# Antibody Recognition of a Basic and Hydrophobic Face on a YHS Domain

The target is the YHS domain-containing protein from an Eisenbacteria bacterium, and the binder is an antibody Fv. The site poses a mixed chemical problem. A helix presents a cluster of lysine and arginine side chains, which call for negative charge, while the neighbouring strands expose a greasy patch, which calls for hydrophobic bulk. A binder must satisfy both at once. The structures and outcomes below are all computed by a prediction model, not measured, and may not reflect real binding.

Target sequence: MEVTLRDPVYPGRVASYDSGLRLFLNQEAYFFSSKESKRRFLADPTRYSGPLTDPVTQKRFQPTPRSPRVDFRGRTYFFESDLTKRQFQTTPTTYYVRRET

Starting design, heavy and light chains: VH: DVQLQESGPSLVKPSQTLSLTCSVTGDSITSLEWSWIRKFPGNRLEYMGYVDVFGQTSYNPSLKSRISITRDTSKNQYYLDLNSVTTEDTATYYCANDEGDYWGQGTLVTVSA VL: DIVLTQSPATLSVTPGNSVSLSCRASQSVDKSLHWYQQKSHESPRLLIKAASTLMSGIPSRFSGSGSGTDFTLSINSVETEDFGMYFCQQDYTSNPTFGGGTKLEIK

Computed backbone of the complex, before any changes:
């Protein structure tokens, strides 16, 4: 692997390209150096995610703990607003990110 | 106070699917990560996999073609499905949170013709 | 997979004496090594998290040490309720593994 993956919780660490040390939020993917790192991310995801892409508007935004969210087909989506969350929920198949195999 | 309880059949025939339920009380299933662990005869423990707080899963590579872990947040339950079982899948099955603070009592599943 | 080798397989001890149980990992797991106790007909109980952190409600006679590949669980002045199986577990990787266990039994 020529691409160096950085752990979002411990930026000085190289992350594993292991599917069990991986997380998808919106269209973004995160890779971790260990399960401990992934657990810290999961306990406070908006602290470590950086900006996300709203699946309805395609605009970048910084999520907060109060950002609306929806789970759909094995992926978690955060939204910039309740409006875009409701639009997603009306027709999720229009906006969802297709899973790579 | 978090409590876990396994339920499901105690006897499964070879080639069938082993299906177990873990019922969680005392906390929302979305607050923690949840795993399945099994103990074989002879006291060997094997981690089978987990589901995280976002509902995403990771599985033991030795089981990856046969295992599915799912959850139902409305029932506060999560599930194990293990396909195509053999007698070597006979074990006591435990549900637990992934950090290991809370365990169910365990349920013995025998795979026998 | 990371193999955890526990030794000894069986440890016979007179109550009141102190013991040490060993867990060796086939590669570094940093401090992501945990110790469980399992008594007959009970579920595993987490004793020590992250090599050395004693869990709430666990007697202070239990302690853990180590980092990387070599880890030790120590029990000072073993009591009769301490007999049973002890397992180490690593969760450094996405595929956690357990050691084969040490049986602590009365001498």
């Amino acid at each position: 692997m020529e691409v160096t993956l950085r752990d979002p919780v411990y930026p000085g660490r190289v992350a594993s390209y292991d599917s069990g040390l991986r997380l998808f939020l919106n269209q973004e993917a995160y890779f971790f150096s260990s399960k401990e790192s992934k657990r810290r991310f999961l306990a406070d995801p908006t602290r470590y995610s950086g900006p996300l892409t709203d699946p309805v508007t395609q605009k970048r935004f910084q999520p907060t703990p109060r950002s609306p969210r929806v789970d759909f087909r094995g992926r978690t989506y955060f939204f910039e607003s309740d409006l875009t969350k409701r639009q997603f929920q009306t027709t999720p198949t229009t906006y969802y990110v297709r899973r790579e195999t | 106070d978090v409590q876990l309880q396994e339920s499901g059949p105690s006897l499964v025939k070879p080639s069938q699917t082993l299906s177990l339920t873990c019922s969680v009380t005392g906390d929302s299933i979305t607050s923690l990560e949840w795993s399945w662990i099994r103990k074989f005869p002879g006291n060997r423990l094997e981690y089978m996999g987990y589901v995280d707080v976002f509902g995403q899963t990771s599985y033991n590579p030795s089981l990856k073609s046969r295992i599915s872990i799912t959850r139902d947040t409305s029932k506060n339950q999560y599930y194990l499905d293990l396909n195509s079982v053999t007698t070597e899948d006979t074990a006591t099955y435990y549900c637990a949170n992934d950090e290991g603070d809370y365990w169910g009592q365990g349920t013995l599943v025998t795979v026998s013709a | 997979d990371i193999v955890l080798t526990q030794s000894p397989a069986t440890l016979s001890v007179t109550p009141g004496n102190s013991v040490s149980l060993s867990c060796r990992a086939s590669q570094s797991v940093d401090k992501s090594l945990h110790w469980y106790q399992q008594k007959s007909h009970e579920s595993p109980r987490l004793l020590i998290k992250a090599a050395s952190t004693l869990m709430s409600g666990i007697p202070s006679r239990f302690s853990g040490s180590g980092s990387g590949t070599d880890f030790t669980l120590s029990i000072n002045s073993v009591e009769t309720e301490d007999f049973g199986m002890y397992f180490c577990q690593q969760d450094y990787t996405s595929n956690p593994t357990f050691g084969g266990g040490t049986k602590l039994e009365i001498k």

Binder residues carry the prefix H: or L: and are numbered sequentially along each chain; residues without a prefix belong to the target. In the starting design, H:Glu33, H:Asp52, H:Asp98 and L:Asp91 form salt bridges with the basic cluster of Lys35, Lys38 and Arg39. H:Phe54 covers the greasy patch, including Leu23, Leu25, Leu42 and Phe78. This design is the first template, and each later design is compared with the best one so far.

## 1. L:D91P

L:Asp91 lies in the third light-chain loop (CDR-L3), where its carboxylate forms a salt bridge with Arg39. Were the binder to take on L:D91P, the predicted result would be a loss of binding. The model settles on no reliable placement for the proline, so its contacts cannot be read. Proline has no charge to offer an arginine, which probably accounts for part of the loss. The template is unchanged.

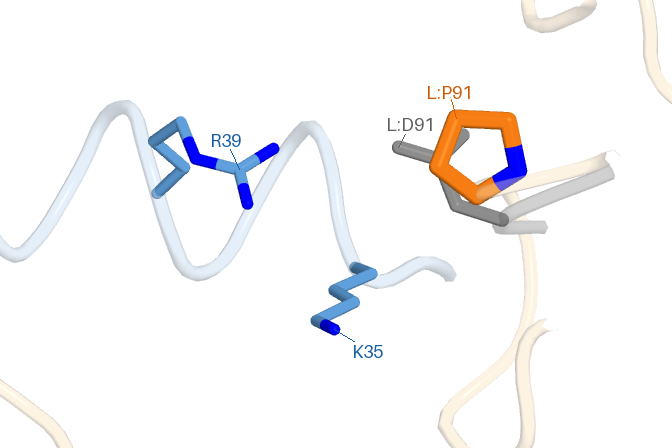
Close-up of L:D91P, with target residues Lys35 and Arg39. Throughout, dashed lines are the polar contacts of just the one model drawn; the description keeps to bonds found in a majority of the models.

## 2. H:Y50S, H:D52S and L:S94T

Two substitutions fall in CDR-H2. H:Tyr50 packs against Lys35 and hydrogen-bonds to Lys38; H:Asp52 forms a salt bridge with Lys38 and packs on Leu42. The third is in CDR-L3, where L:Ser94 hydrogen-bonds to Asp18 and rests on Gly20 and Leu21. The triple variant is built from the template and, toward the target, is predicted to be much the weaker binder. None of the new side chains is placed with confidence. The loss of an aromatic ring and a negative charge beside two lysines is a likely contributor, but the three effects cannot be separated. The template stays as it was.

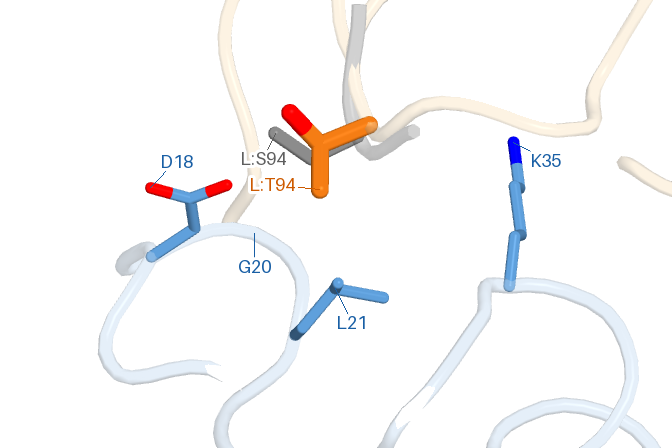
Close-up of L:S94T, with target residues Asp18, Gly20, Leu21 and Lys35.

## 3. H:E99Q

H:Glu99, in CDR-H3, packs against Arg39 without a listed salt bridge. Binding to the target is what is examined for the H:E99Q variant, and the predicted result is a gain over the template. The glutamine keeps the packing on Arg39. Elsewhere, H:Phe54 now also packs on Arg69, and H:Gln56 on Gly74. Glutamine is nearly the same size as glutamate, which may be why the contact survives; the added contacts are small and explain the gain only in part. H:E99Q is carried forward in the new template.

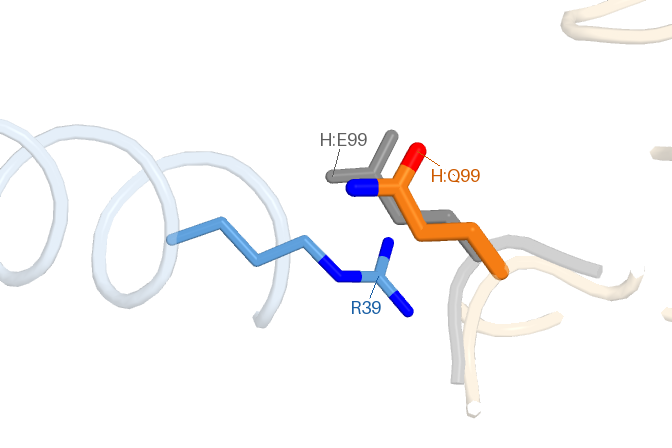
Close-up of H:E99Q, with target residue Arg39.

## 4. H:V53L and L:Y92K

H:Val53, in CDR-H2, packs on Leu42. L:Tyr92, in CDR-L3, packs on Ser34 and shares a backbone-to-backbone hydrogen bond with Lys35. Once H:V53L and L:Y92K are made, the binder is expected to grip the target more tightly than the template does. The modelled contacts do not show why: H:Leu53 only grazes Leu42, and L:Lys92 keeps the backbone hydrogen bond but loses the packing on Ser34. Nor can the gain be assigned to either substitution. Both are carried forward.

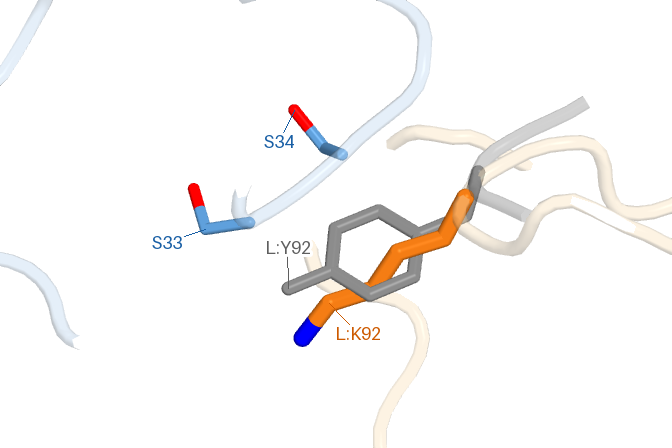
Close-up of L:Y92K, with target residues Ser33 and Ser34.

## 5. H:D98V and L:D91Y

Both substitutions replace acids that face the basic cluster. H:Asp98, in CDR-H3, forms salt bridges with Lys35 and Arg39, and L:Asp91 forms one with Arg39. Were the binder to take on this pair, the predicted result would be a large loss of binding. Neither new side chain has a dependable position in the model. Removing two negative charges from a strongly basic surface is the likely reason, though the pair does not show which matters more. The template is retained.

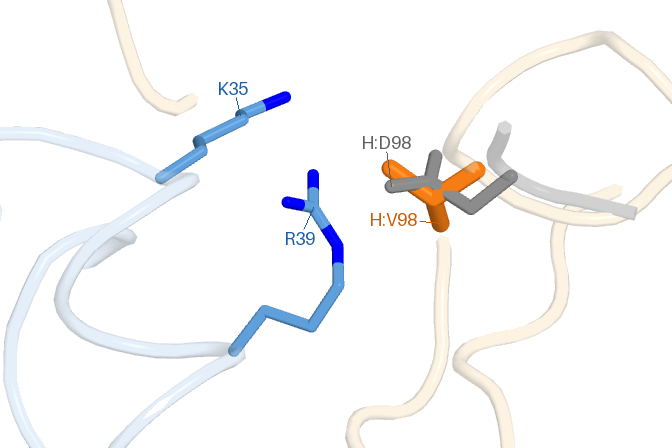
Close-up of H:D98V, with target residues Lys35 and Arg39.

## 6. H:E33R and H:D52N

H:Glu33, in CDR-H1, forms a salt bridge with Arg39. H:Asp52 forms one with Lys38 and also packs on Lys38 and Leu42. The double variant is built from the template; toward the target, it is predicted to be by far the weaker binder. The model gives no trustworthy contacts for either new residue. Arginine would bring positive charge toward a positive surface and asparagine gives up a negative one, so electrostatics plausibly drive the loss, in unknown shares. Neither substitution is kept.

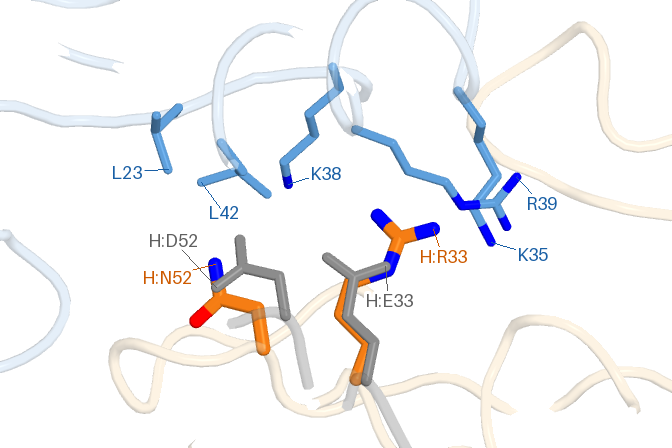
Close-up of H:E33R and H:D52N, laid onto the earlier design's pose, with target residues Leu23, Lys35, Lys38, Arg39 and Leu42.

## 7. H:Y50R

In the template, H:Tyr50 packs on Lys35 and hydrogen-bonds to Lys38. Binding to the target is again the question for the H:Y50R variant, and the predicted result is a large loss relative to the template. The arginine's position is too uncertain to interpret. Like charges repel, so a cationic side chain is probably a poor neighbour for two lysines. Tyrosine remains in the template.

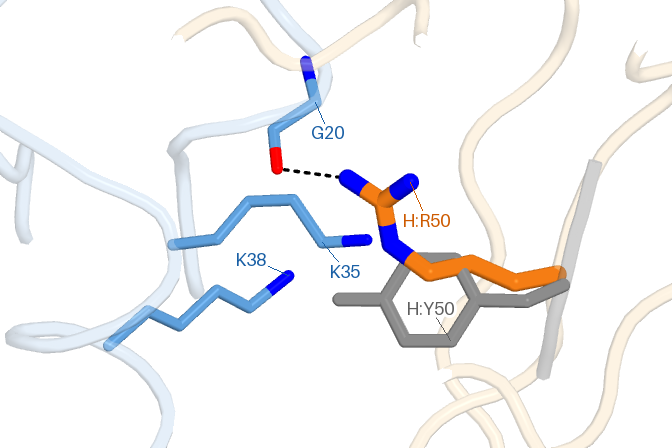
Close-up of H:Y50R, with target residues Gly20, Lys35 and Lys38.

## 8. H:E33T and L:P96F

H:Glu33 forms its salt bridge with Arg39, while L:Pro96, at the end of CDR-L3, makes only slight contact with Lys35. Once H:E33T and L:P96F are made, the binder is expected to grip the target far more loosely than the template does. No firm placement emerges for either side chain. Threonine is uncharged and cannot replace the salt bridge, which may explain part of the loss; the contribution of the phenylalanine remains unknown. The template does not change.

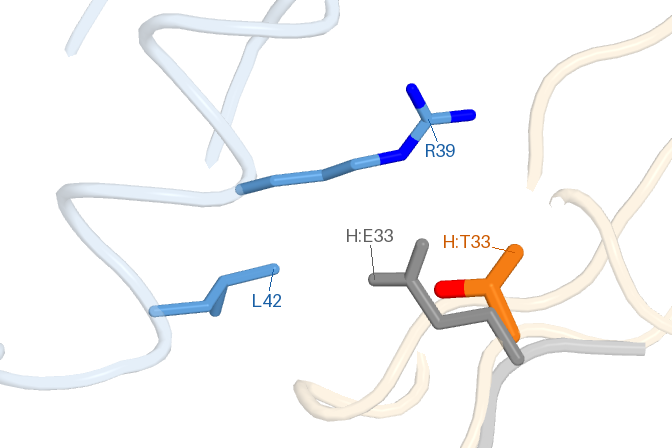
Close-up of H:E33T, laid onto the earlier design's pose, with target residues Arg39 and Leu42.

## 9. H:L53I, H:Q56L and L:S94Y

H:Leu53 lies lightly against Leu42. H:Gln56, also in CDR-H2, hydrogen-bonds to the backbone of Phe24 and to Thr76, and packs on Leu23 and Gly74. L:Ser94 sits on Gly20 and Leu21. Were the binder to take on all three substitutions, the predicted result would be a large loss of binding. The new contacts are unresolved. A leucine side chain cannot form the hydrogen bonds of H:Gln56, a plausible factor, but the other two changes may matter as well. All three are dropped.

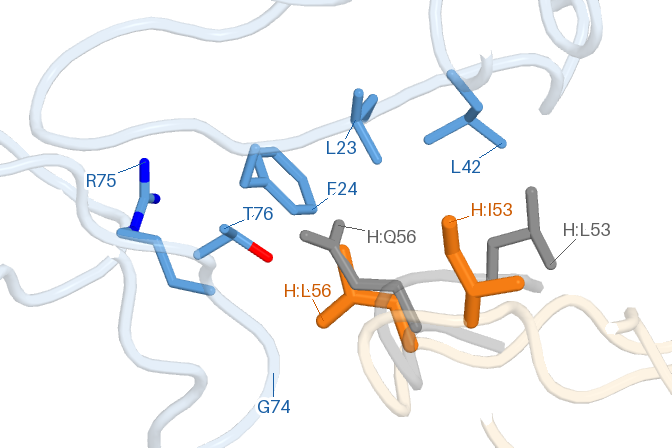
Close-up of H:L53I and H:Q56L, laid onto the earlier design's pose, with target residues Leu23, Phe24, Leu42, Gly74, Arg75 and Thr76.

## 10. L:S94H

Here L:Ser94, which packs on Gly20 and Leu21, is changed alone. The L:S94H variant is built from the template; toward the target, it is predicted to be the weaker binder. The histidine still packs on Gly20 but no longer on Leu21. The larger ring may fit less well where a small serine sat. Serine stays.

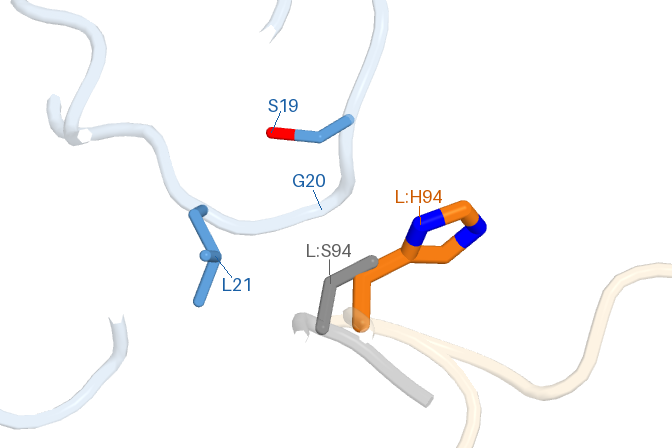
Close-up of L:S94H, with target residues Ser19, Gly20 and Leu21.

## 11. H:Y50E, L:S94Y and L:P96H

H:Tyr50 packs on Lys35 and hydrogen-bonds to Lys38, L:Ser94 rests on Gly20 and Leu21, and L:Pro96 just reaches Lys35. For this triple variant, the predicted result is a loss of binding relative to the template. Yet new contacts appear: H:Glu50 forms a salt bridge with Lys35, L:His96 packs on Lys35, and L:Tyr94 packs on Gly20 while its backbone hydrogen-bonds to Asp18. H:Ser58 also hydrogen-bonds to the backbone of Ser19. In exchange, H:Glu33 moves its salt bridge from Arg39 to Lys35, and H:Tyr47 loses its hydrogen bond to Lys35. One reading is that the acids now crowd onto Lys35 and leave Arg39 less well served. The template is kept.

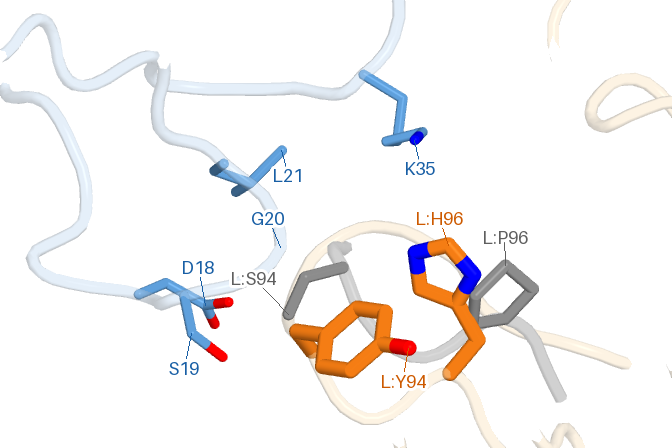
Close-up of L:S94Y and L:P96H, with target residues Asp18, Ser19, Gly20, Leu21 and Lys35.

## 12. H:F54G and H:S58R

H:Phe54, in CDR-H2, packs on Leu23, Leu25, Leu42, Pro45, Arg69 and Thr76. H:Ser58, nearby in the chain, has only marginal contact with Gly20. Once H:F54G and H:S58R are made, the binder is expected to grip the target far more loosely than the template does. The model offers no clear view of either replacement. Glycine has no side chain to cover the greasy patch, a likely cause of much of the loss, although the added arginine may also contribute. Neither is carried forward.

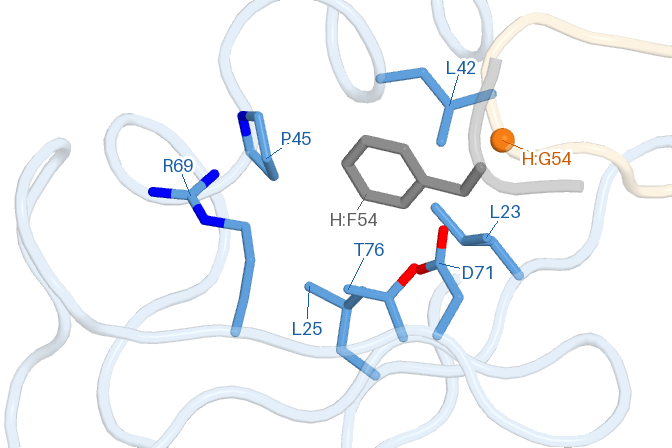
Close-up of H:F54G, with target residues Leu23, Leu25, Leu42, Pro45, Arg69, Asp71 and Thr76.

## 13. H:D98W

H:Asp98 forms salt bridges with Lys35 and Arg39. Were the binder to take on H:D98W, the predicted result would be a large loss of binding. The tryptophan packs on Lys35, Lys38 and Arg39, and its backbone hydrogen-bonds to Lys35. Meanwhile, L:Asp91 switches its salt bridge from Arg39 to Lys35, and H:Tyr47 and H:Tyr50 lose contacts with Lys35. Aromatic packing apparently does not make up for the missing charge and the disturbed neighbours. Aspartate remains.

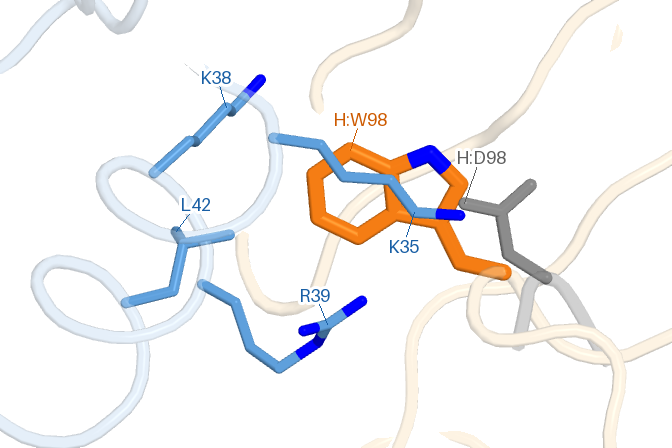
Close-up of H:D98W, with target residues Lys35, Lys38, Arg39 and Leu42.

## 14. H:L32R, L:D30G and L:P96A

H:Leu32 in CDR-H1 and L:Asp30 in CDR-L1 have no steady contact with the target, and L:Pro96 meets Lys35 only at its edge. The triple variant is built from the template; toward the target, it is predicted to be much the stronger binder. The substituted positions touch the target no more than before. Elsewhere, H:Phe54 gains Phe78, L:Asp91 packs on Lys35 and L:Thr93 packs on Ser19, while H:Asp98 and L:Asp91 give up their salt bridges with Arg39 and L:Ser94 leaves Leu21. These mixed shifts do not explain so large a gain, and no single substitution can claim it. All three enter the template.

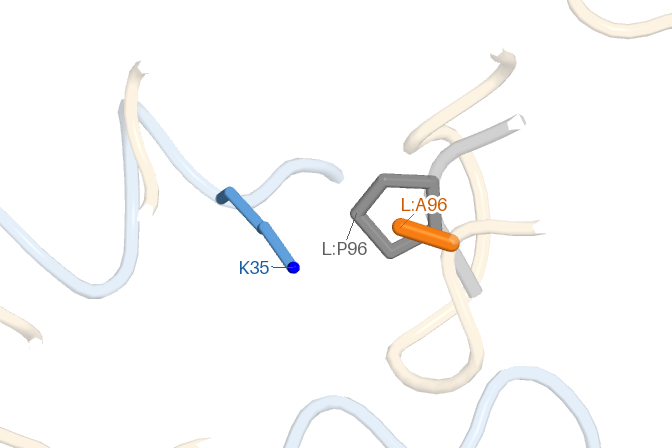
Close-up of L:P96A, with target residue Lys35.

## 15. L:K92L

L:Lys92 now lies loosely near Ser19, Leu21 and Ser33. Binding to the target is examined for the L:K92L variant, and the predicted result is a large loss relative to the template. The leucine packs on Ser34 and regains a backbone-to-backbone hydrogen bond with Lys35. H:Tyr50, L:Asp91 and L:Ser94 also gain polar contacts, with the Gly20 backbone, Arg39 and Asp18 respectively. Against this, L:Thr93 loses its packing on Ser19, and L:Ser94 its hydrogen bonds there. A greasy side chain among polar serines may suit this edge poorly, but the contacts alone do not settle the matter. Lysine stays.

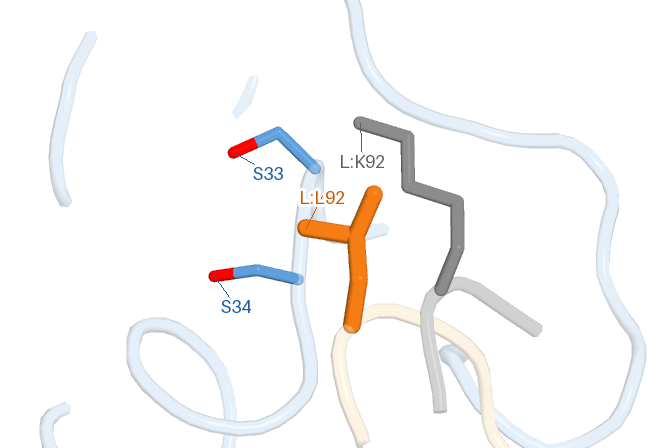
Close-up of L:K92L, with target residues Ser33 and Ser34.

## 16. H:L53F

H:Leu53 now packs on Leu42. Once H:L53F is made, the binder is expected to grip the target far more loosely than the template does. The phenylalanine still packs on Leu42, and H:Asp98 regains a salt bridge with Arg39. However, H:Asp52 loses Leu42, H:Phe54 loses Phe78 and H:Gln56 loses Leu23. The bulkier ring may disturb its neighbours' packing on the greasy patch. Leucine is retained.

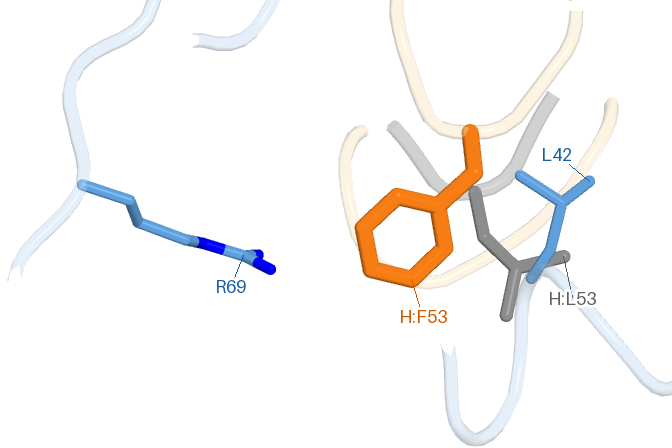
Close-up of H:L53F, with target residues Leu42 and Arg69.

## 17. H:Y50S

H:Tyr50 still packs on Lys35 and hydrogen-bonds to Lys38. Were the binder to take on H:Y50S alone, the predicted result would be a large loss of binding. The serine finds no lasting contact with the target. H:Glu33 also loses its salt bridge with Arg39, H:Asp52 its packing on Lys38 and L:Thr93 its packing on Ser19, although L:Ser94 gains hydrogen bonds to Asp18. Serine is probably too small to replace the tyrosine ring. The template stands.

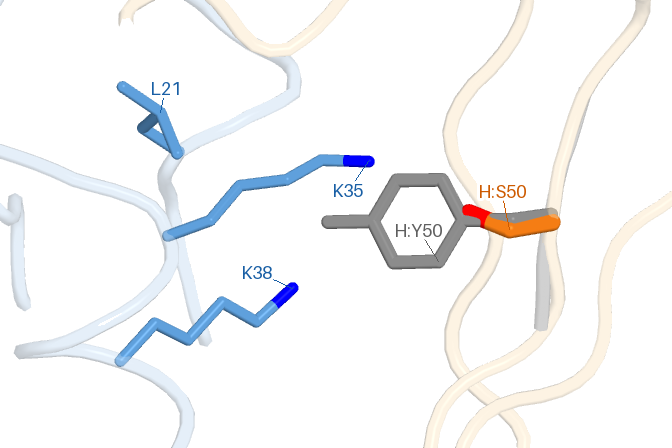
Close-up of H:Y50S, with target residues Leu21, Lys35 and Lys38.

## The final design and what the target wants

The best design overall is the template formed at design 14. It differs from the start by H:L32R, H:V53L, H:E99Q, L:D30G, L:Y92K and L:P96A, and it is predicted to bind far more strongly.

Final design, heavy and light chains: VH: DVQLQESGPSLVKPSQTLSLTCSVTGDSITSREWSWIRKFPGNRLEYMGYVDLFGQTSYNPSLKSRISITRDTSKNQYYLDLNSVTTEDTATYYCANDQGDYWGQGTLVTVSA VL: DIVLTQSPATLSVTPGNSVSLSCRASQSVGKSLHWYQQKSHESPRLLIKAASTLMSGIPSRFSGSGSGTDFTLSINSVETEDFGMYFCQQDKTSNATFGGGTKLEIK

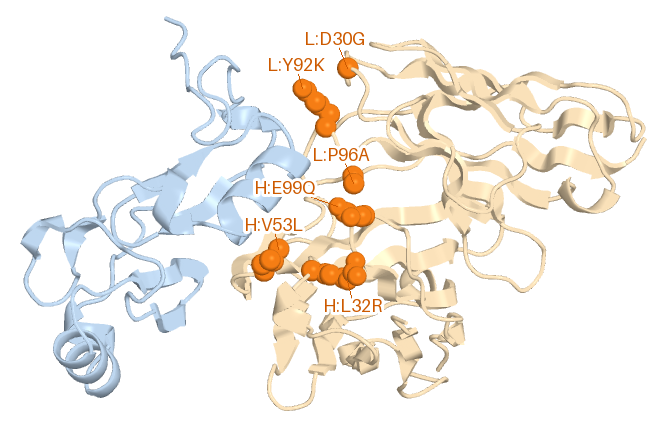
The whole final complex, with the target in pale blue, the binder in pale orange and the side chains that differ from the start as orange spheres.

Against the basic helix, the predictions favor acids at H:33, H:52, H:98 and L:91. The evidence is firmest at H:98 and L:91, where single substitutions lose binding; at H:33 and H:52, every replacement comes with another change. Negative charge is not needed everywhere, since glutamine improves on glutamate at H:99. H:50 favors tyrosine: serine and arginine each cost a great deal alone, and glutamate fares worse in company.

Against the greasy patch, the predictions favor a large aromatic side chain at H:54 and a side chain capable of hydrogen bonding at H:56, though both positions were tested only in combinations. Leucine suits H:53, where phenylalanine alone is much worse. At the light-chain edge, serine is preferred to histidine at L:94, and lysine to leucine at L:92.

What to avoid, then, is added positive charge facing the lysines and arginine, loss of the acids that meet them, and extra bulk at H:53 or L:94. The largest gain came from three substitutions with little or no direct contact, and its cause remains open.